# Fitting a nanobody to ferrous iron transport protein A

The surface this nanobody covers on ferrous iron transport protein A, from Thermoproteota, is made mostly of beta strands and the loop at the start of the chain. Leucine, valine, isoleucine and tryptophan side chains form a hydrophobic patch there, with charged residues nearby.

Target sequence: MDLGRLVPLVTMRPGQRGRIVILDVGRGKARRLMEMGLLPGETVDVVSNSIGPVVVRVRGIILALGRNVASRIWVEVM

Starting nanobody: DVQLQASGGGSVQAGGSLRLSCVASQNIDDSYPRGWYRQVPGSQRERVALILRRGISYAGSVEGRFTISRDNAKNSIYLQMNNLKPEDSAVYYCRAYLSRSYWGQGTQVTVSS

Modelled complex:
């Protein structure tokens, strides 16, 4: 069992899954991300991640996240 | 290499409080996660709390009772543990996520009913 692979979402590759652990953003932005379904404990699947936005699937919804935002979402890789 | 030194463990009756400290041998930028894990014999270490520049995360079993904090002038993080329960008994470890993961030595917390 893997105790420690915690990485920024922006570093994950397409096809990888992770569990959101922490949103390293201010309270207002954290609330907005959680309202979009990006909650601590939620599973996120990376759909695409090359030069533009990081595209993820969470709770069946596709979201495009700016790379700055994706660099502030910390995920435990599954 | 970064060295982490955890302290502040001890024995306390249920309902009591303890404060753990973890001192790093050098400054660690807030953009890197730091936190606390705990382990009972025979089990895996479980994440208790993490702190970054703006974000804090707690395990559900400790939320509302434990508070993680930091003092960067002292290269330290802390875990304030209130309303302790026997199930909180464990060896507590601090951890820092830099280019690689660093662990402190454990500090024993024992909570008697």
């Amino acid at each position: 069992m893997d105790l420690g692979r915690l990485v920024p979402l922006v570093t994950m590759r397409p096809g990888q899954r992770g569990r959101i652990v922490i949103l390293d953003v201010g309270r207002g932005k954290a609330r907005r991300l959680m309202e979009m379904g990006l909650l601590p404990g939620e599973t996120v699947d990376v759909v695409s991640n090359s030069i533009g936005p990081v595209v993820v699937r969470v709770r069946g919804i596709i979201l495009a996240l700016g790379r700055n935002v994706a660099s502030r979402i910390w995920v435990e890789v599954m | 290499d970064v060295q982490l030194q955890a302290s502040g463990g001890g024995s306390v009756q249920a309902g009591g409080s303890l404060r753990l400290s973890c001192v790093a041998s050098q400054n660690i930028d807030d953009s890197y996660p730091r936190g606390w894990y705990r382990q009972v014999p025979g089990s895996q270490r479980e994440r208790v709390a993490l702190i970054l520049r703006r974000g804090i995360s707690y395990a559900g079993s400790v939320e509302g009772r434990f508070t993680i904090s930091r003092d960067n002038a002292k290269n330290s993080i802390y875990l304030q543990m209130n309303n302790l329960k026997p199930e909180d008994s464990a060896v507590y470890y601090c951890r820092a996520y830099l280019s690689r993961s660093y662990w402190g030595q454990g500090t024993q917390v024992t909570v008697s009913s």

Every structure and binding outcome here comes from prediction, not from experiment. Residues are numbered sequentially along each chain, without an antibody numbering scheme.

At the outset, the nanobody's CDR2 loop lies along target Val21 to Val25, CDR1 and CDR3 meet target Leu6, and the framework reaches target Met1, Leu3, Val21 and Glu76. Each mutant is built on the best design so far, called the template, and compared with it. All changes are in the nanobody.

## 1. R54Q/G55R

In CDR2, Arg54 and Gly55 both make backbone hydrogen bonds to target Asp24, and Arg54 also rests against target Val25. The mutant underperforms in silico.

Gln54 has no lasting contact, while Arg55 meets target Ile22 and bonds to the backbone of Leu23 and Val25. Binder Ser57 loses its hydrogen bond to the target Val21 backbone. The new contacts apparently fail to repay the disturbance to the loop.

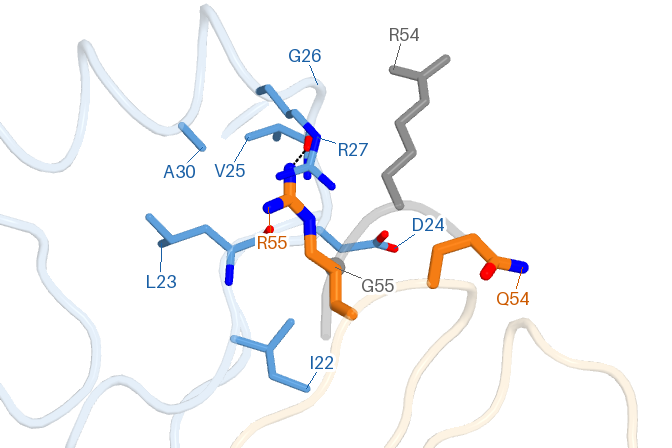
R54Q/G55R beside target Ile22 through Arg27, with old side chains in gray, new ones in orange and target residues in blue. Each close-up shows one of several predicted models, with close polar atoms joined by dashes; only those that persist from model to model count as bonds in the text.

## 2. L52H/S57I

Leu52 in CDR2 sits against target Ile22, Asp24 and Trp74. Ser57 touches target Ile22 and bonds to the Val21 backbone. With both replaced, predicted affinity is lower.

His52 no longer reaches target Trp74, Ile57 makes only glancing contact, and binder residues 54 and 55 lose their backbone bonds to target Asp24. Isoleucine has no hydroxyl to replace serine's, which may be part of the cost.

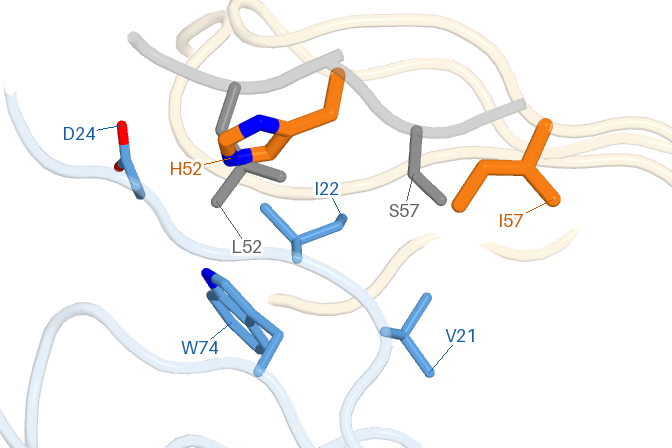
L52H/S57I with target Val21, Ile22, Asp24 and Trp74.

## 3. R95Y/Y97F

In CDR3, Arg95 just grazes target Gly4, and Tyr97 leans on target Leu6. The predicted effect of this pair is negative.

Tyr95 only brushes target Leu6, and Phe97 shifts to target Trp74. The pair gives up a charge and seems to gain little packing in return, though the contacts offer no clear cause.

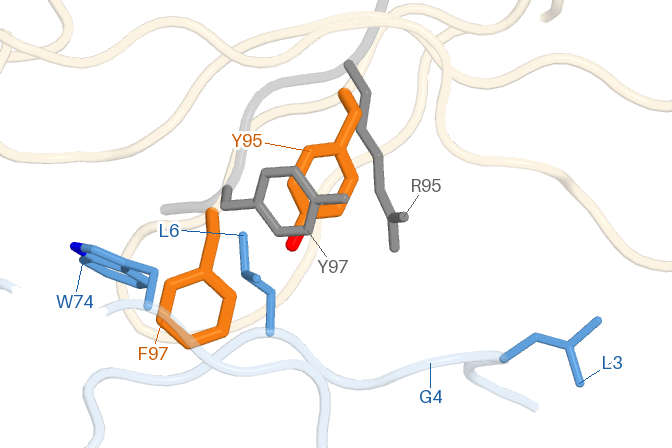
R95Y/Y97F near target Leu3, Gly4, Leu6 and Trp74.

## 4. L52H/G55L

Histidine again replaces Leu52, which contacts target Ile22, Asp24 and Trp74, while leucine replaces Gly55, a backbone partner of target Asp24. Predicted affinity falls sharply.

The nanobody cannot be placed reliably, so there are no new contacts to read. Glycine allows backbone shapes that other residues resist, and a bulky replacement could strain the loop, but histidine may share the blame.

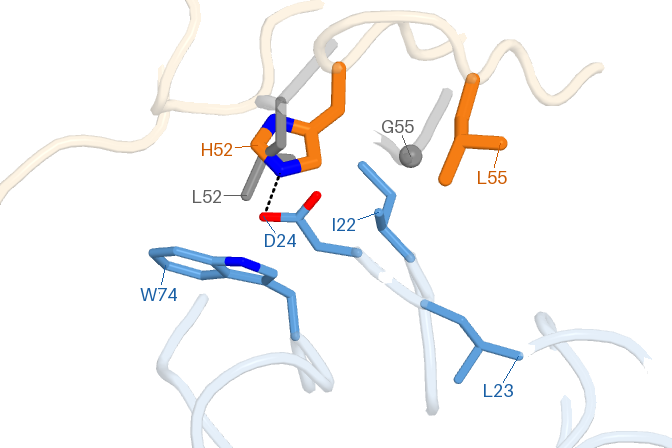
L52H/G55L with target Ile22, Leu23, Asp24 and Trp74.

## 5. R95G/Y97P

This mutant strips the side chain from Arg95, which skims target Gly4, and puts proline where Tyr97 meets target Leu6. It is predicted to weaken binding.

Pro97 keeps the contact with target Leu6, Gly95 hardly reaches target Leu3, and binder Trp103 settles against that same Leu3. Little is visibly lost, so the cause may lie in how glycine and proline alter the CDR3 backbone.

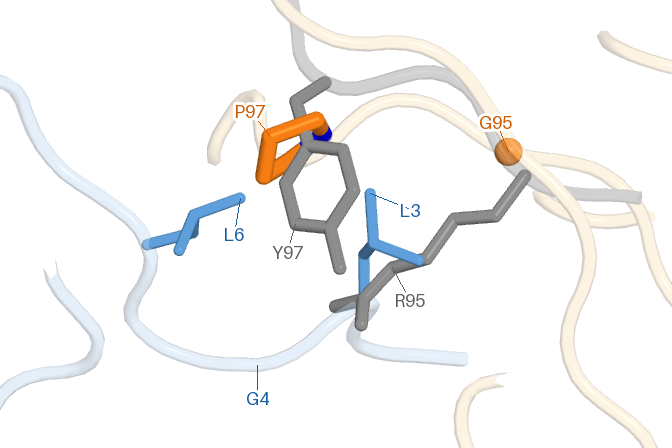
R95G/Y97P beside target Leu3, Gly4 and Leu6.

## 6. L50I/G55Y

Leu50 in CDR2 lightly touches target Leu6, Val21 and Ile22, and Gly55 bonds through its backbone to target Asp24. Predicted affinity is lower for the mutant.

Ile50 now packs against target Leu6 and Ile22, while Tyr55 covers target Ile22 and Asp24 and bonds to the Val25 backbone. However, binder Arg54 loses its hold on target Asp24 and Val25. A large residue at 55 may win contacts at the expense of the loop's fit.

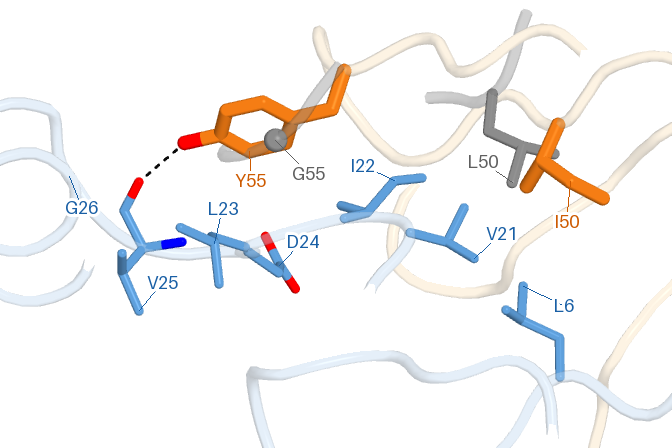
L50I/G55Y with target Leu6 and Val21 through Gly26.

## 7. S31W/L52R

Ser31 in CDR1 sits at the fringe of target Trp74, and Leu52 contacts target Ile22, Asp24 and Trp74. Enlarging both has a strongly negative predicted effect.

No dependable binding arrangement emerges. Arginine would bring charge to a largely hydrophobic spot and tryptophan could crowd it, but neither explanation is tested alone.

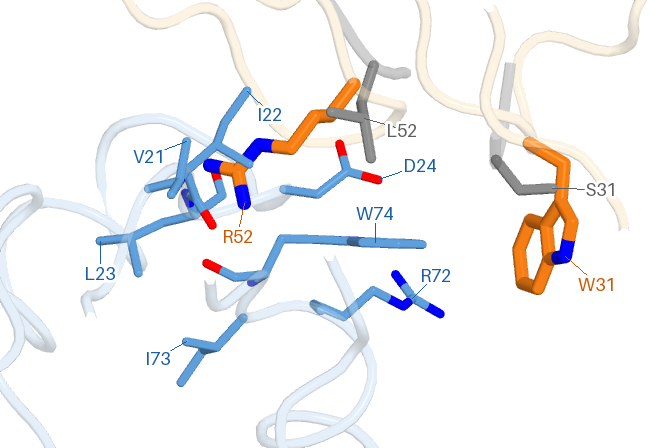
S31W/L52R laid onto the template's pose, near target Ile22, Asp24, Arg72 and Trp74.

## 8. D29P/L52V

Asp29 in CDR1 has no regular contact with the target, whereas Leu52 lies against target Ile22, Asp24 and Trp74. This mutant outperforms the starting design in silico and becomes the template.

Val52 keeps target Ile22 and Asp24 but lets go of Trp74, and Pro29 stays off the interface. Binder Gly55 loses its bond to target Asp24, and binder Arg53 comes near the like charge of target Arg72. These contacts do not explain the gain. Perhaps the shorter valine fits more easily, or proline steadies CDR1.

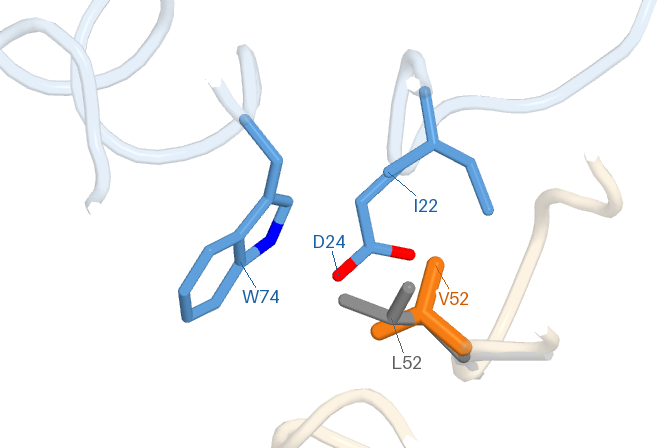
L52V with target Ile22, Asp24 and Trp74.

## 9. G55A/Y97S

Gly55 now only skims target Ile22, Leu23 and Asp24, while Tyr97 still rests on target Leu6. Predicted affinity rises, and both changes are carried forward.

Ala55 packs against target Ile22, and Ser97 retains target Leu6. Binder Arg95 gains a salt bridge to target Glu76, framework Tyr37 hydrogen bonds to the same glutamate, and binder Leu50 meets target Val21. Binder Arg54 releases target Asp24 and Val25. Removing the ring at 97 may let the nanobody settle toward the glutamate, although alanine's methyl group could also contribute.

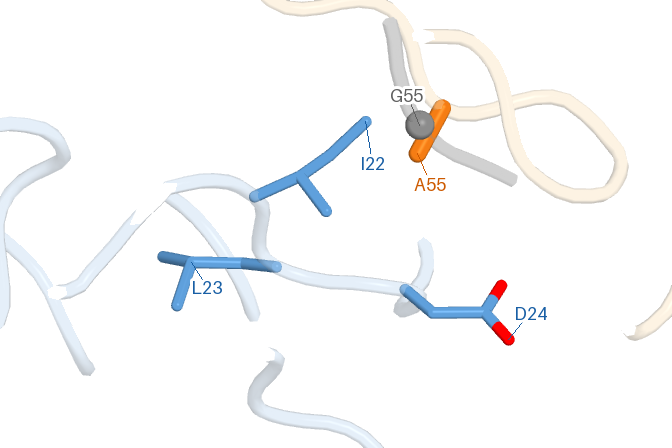
G55A beside target Ile22, Leu23 and Asp24.

## 10. L50R/R53W

In the template, Leu50 contacts target Val21, and Arg53 forms a salt bridge with target Asp24 while lying near target Arg72. The mutant underperforms by a wide margin in silico.

Its position on the target is too uncertain to assign contacts. Plausibly both changes are mismatches, with a charge facing a hydrophobic valine and a neutral ring where a salt bridge was.

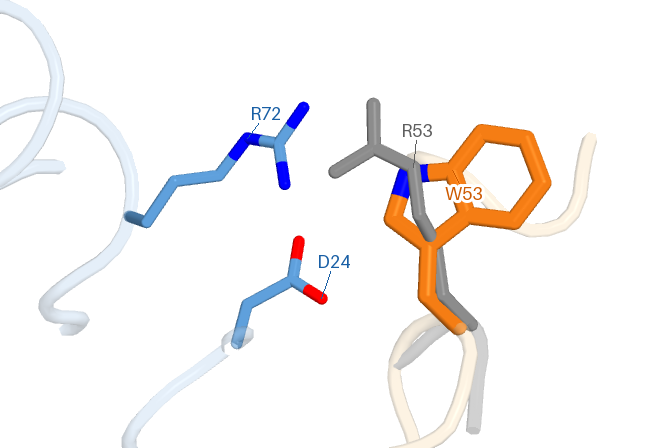
R53W laid onto the template's pose, with target Asp24 and Arg72.

## 11. R95K/S99L

Arg95 now pairs with target Glu76 and hydrogen bonds to the target Gly4 backbone. Ser99, further along CDR3, has no stable partner. Changing the two is predicted to weaken binding.

Lys95 merely grazes target Gly4 and Leu6, Leu99 remains unengaged, and binder Tyr37 loses its bond to target Glu76. Positive charge alone seems insufficient at 95. Arginine's broad guanidinium group can serve several partners in a way that lysine's amine may not match.

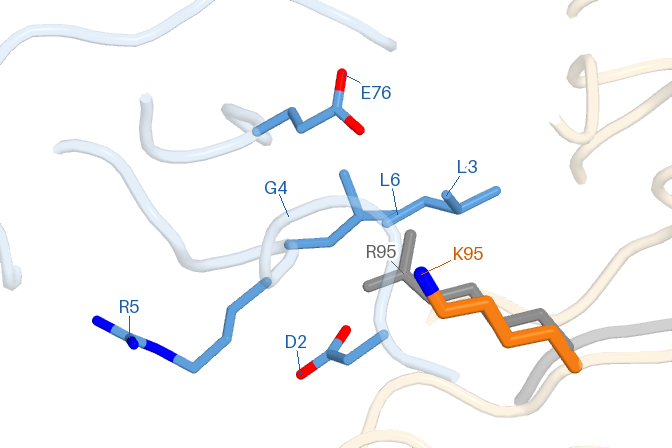
R95K with target Asp2 through Leu6 and Glu76.

## 12. R53E/S97L

One change reverses the charge of Arg53, which pairs with target Asp24 near Arg72, and the other enlarges Ser97 against target Leu6. Predicted affinity is far lower.

The modelled complex has no trustworthy arrangement. Glutamate might suit target Arg72 but would probably be repelled by Asp24, and leucine may be too bulky at 97.

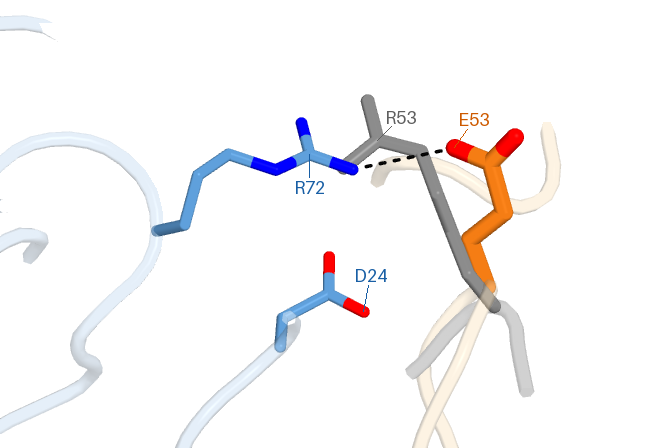
R53E near target Asp24 and Arg72.

## 13. P33F/S57M

Pro33 in CDR1 nestles against target Leu6 and Trp74. Ser57 bonds to the target Val21 backbone and touches Ile22. With larger residues at both sites, predicted affinity falls steeply.

The prediction leaves the nanobody's placement unresolved. Phenylalanine may overfill proline's space, and methionine cannot reproduce serine's hydroxyl bond.

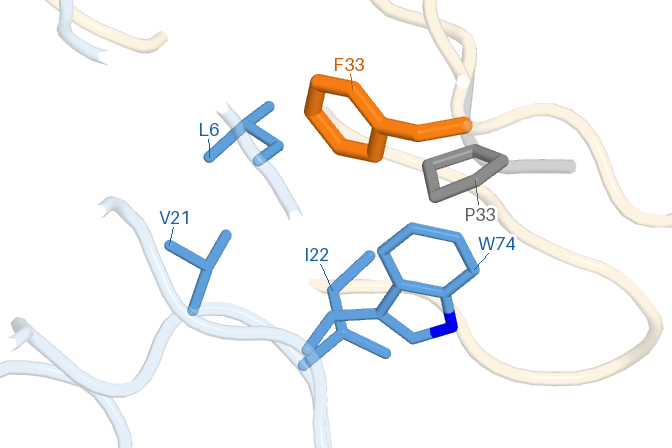
P33F with target Leu6, Val21, Ile22 and Trp74.

## 14. Y32H/S97N

Tyr32 in CDR1 makes no consistent target contact, and Ser97 touches target Leu6. The predicted effect is positive, so this mutant becomes the template.

Asn97 keeps the packing and adds a hydrogen bond to the target Leu6 backbone, and binder Arg95 now also leans on that leucine. His32 stays out of contact. Asparagine's longer polar reach is the likelier explanation, though an indirect effect of His32 cannot be excluded.

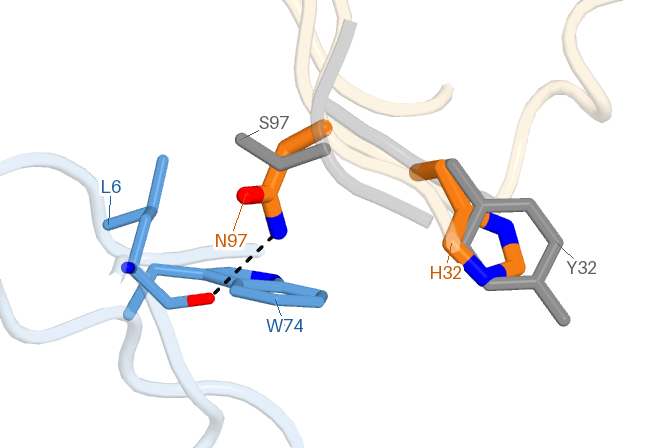
Y32H/S97N with target Leu6 and Trp74.

## 15. A55M/R95H

Ala55 sits against target Ile22, while Arg95 engages target Gly4, Leu6 and Glu76. Replacing them is predicted to weaken binding greatly.

Met55 spreads over target Ile22 and Asp24, and binder Ser101 gains hydrogen bonds to target Asp2 and Leu3. But His95 scarcely reaches target Gly4, the salt bridge is gone, and binder Tyr37 loses target Leu3 and Glu76. Breaking that network probably outweighs the additions, and bulk at 55 may add to the cost.

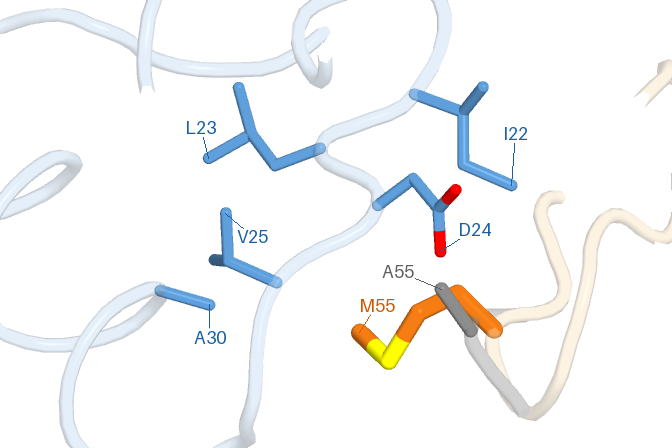
A55M beside target Ile22 through Val25 and Ala30.

## 16. P33L/I56Y

Pro33 contacts both target Leu6 and Trp74, and Ile56 in CDR2 only brushes target Ile22. The mutant underperforms the template in silico.

Leu33 keeps target Trp74 but loses Leu6, Tyr56 remains peripheral, and binder Tyr37 no longer bonds to target Glu76. Proline's compact ring appears to suit this spot better than a larger hydrophobic side chain.

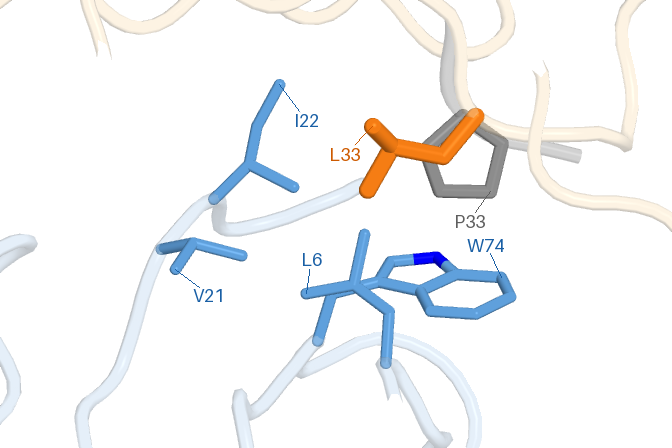
P33L with target Leu6, Val21, Ile22 and Trp74.

## What this target wants from a binder

The best design overall is mutant 14, which carries D29P/Y32H/L52V/G55A/Y97N. Its predicted affinity is far higher than the starting nanobody's, and its interface is modelled with confidence.

Final nanobody: DVQLQASGGGSVQAGGSLRLSCVASQNIPDSHPRGWYRQVPGSQRERVALIVRRAISYAGSVEGRFTISRDNAKNSIYLQMNNLKPEDSAVYYCRANLSRSYWGQGTQVTVSS

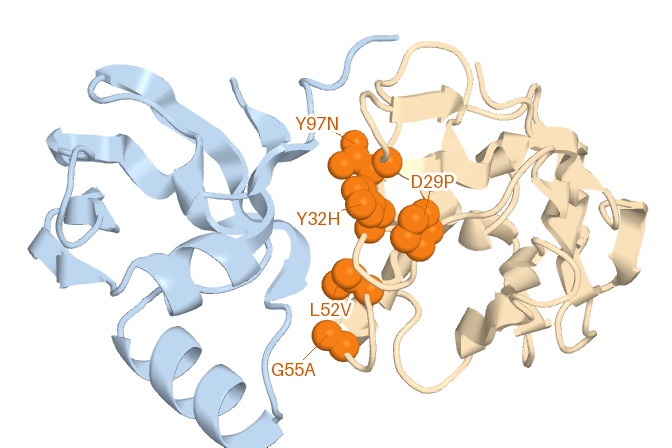
The final complex, with the target in pale blue, the nanobody in pale orange and side chains that differ from the start as orange spheres.

Because the changes come in pairs, preferences at single positions are inferences. Along target Val21 to Asp24, the predictions favor a CDR2 with compact side chains: valine at 52 and alanine at 55 against target Ile22, and serine at 57 bonding to the target backbone. Binder Leu50 covers target Val21, and binder Arg53 supplies the charge for target Asp24.

Around target Leu6, they favor proline at binder position 33, which also meets target Trp74, and a small polar residue at 97, with asparagine the best of those tried. They also favor arginine at 95, which joins framework Tyr37 in holding target Glu76. Framework Tyr37, Arg45 and Trp103 cover target Leu3, and framework Arg47 rests on target Val21.

The predictions disfavor mutants with bulky residues at binder positions 33, 55 or 57, arginine at 50 or 52, histidine at 52, or any of the tested replacements for Arg53 and Arg95. Extra contacts from a large side chain often come with losses elsewhere, and the designs that do best in silico combine modest side chains with well-placed hydrogen bonds and salt bridges.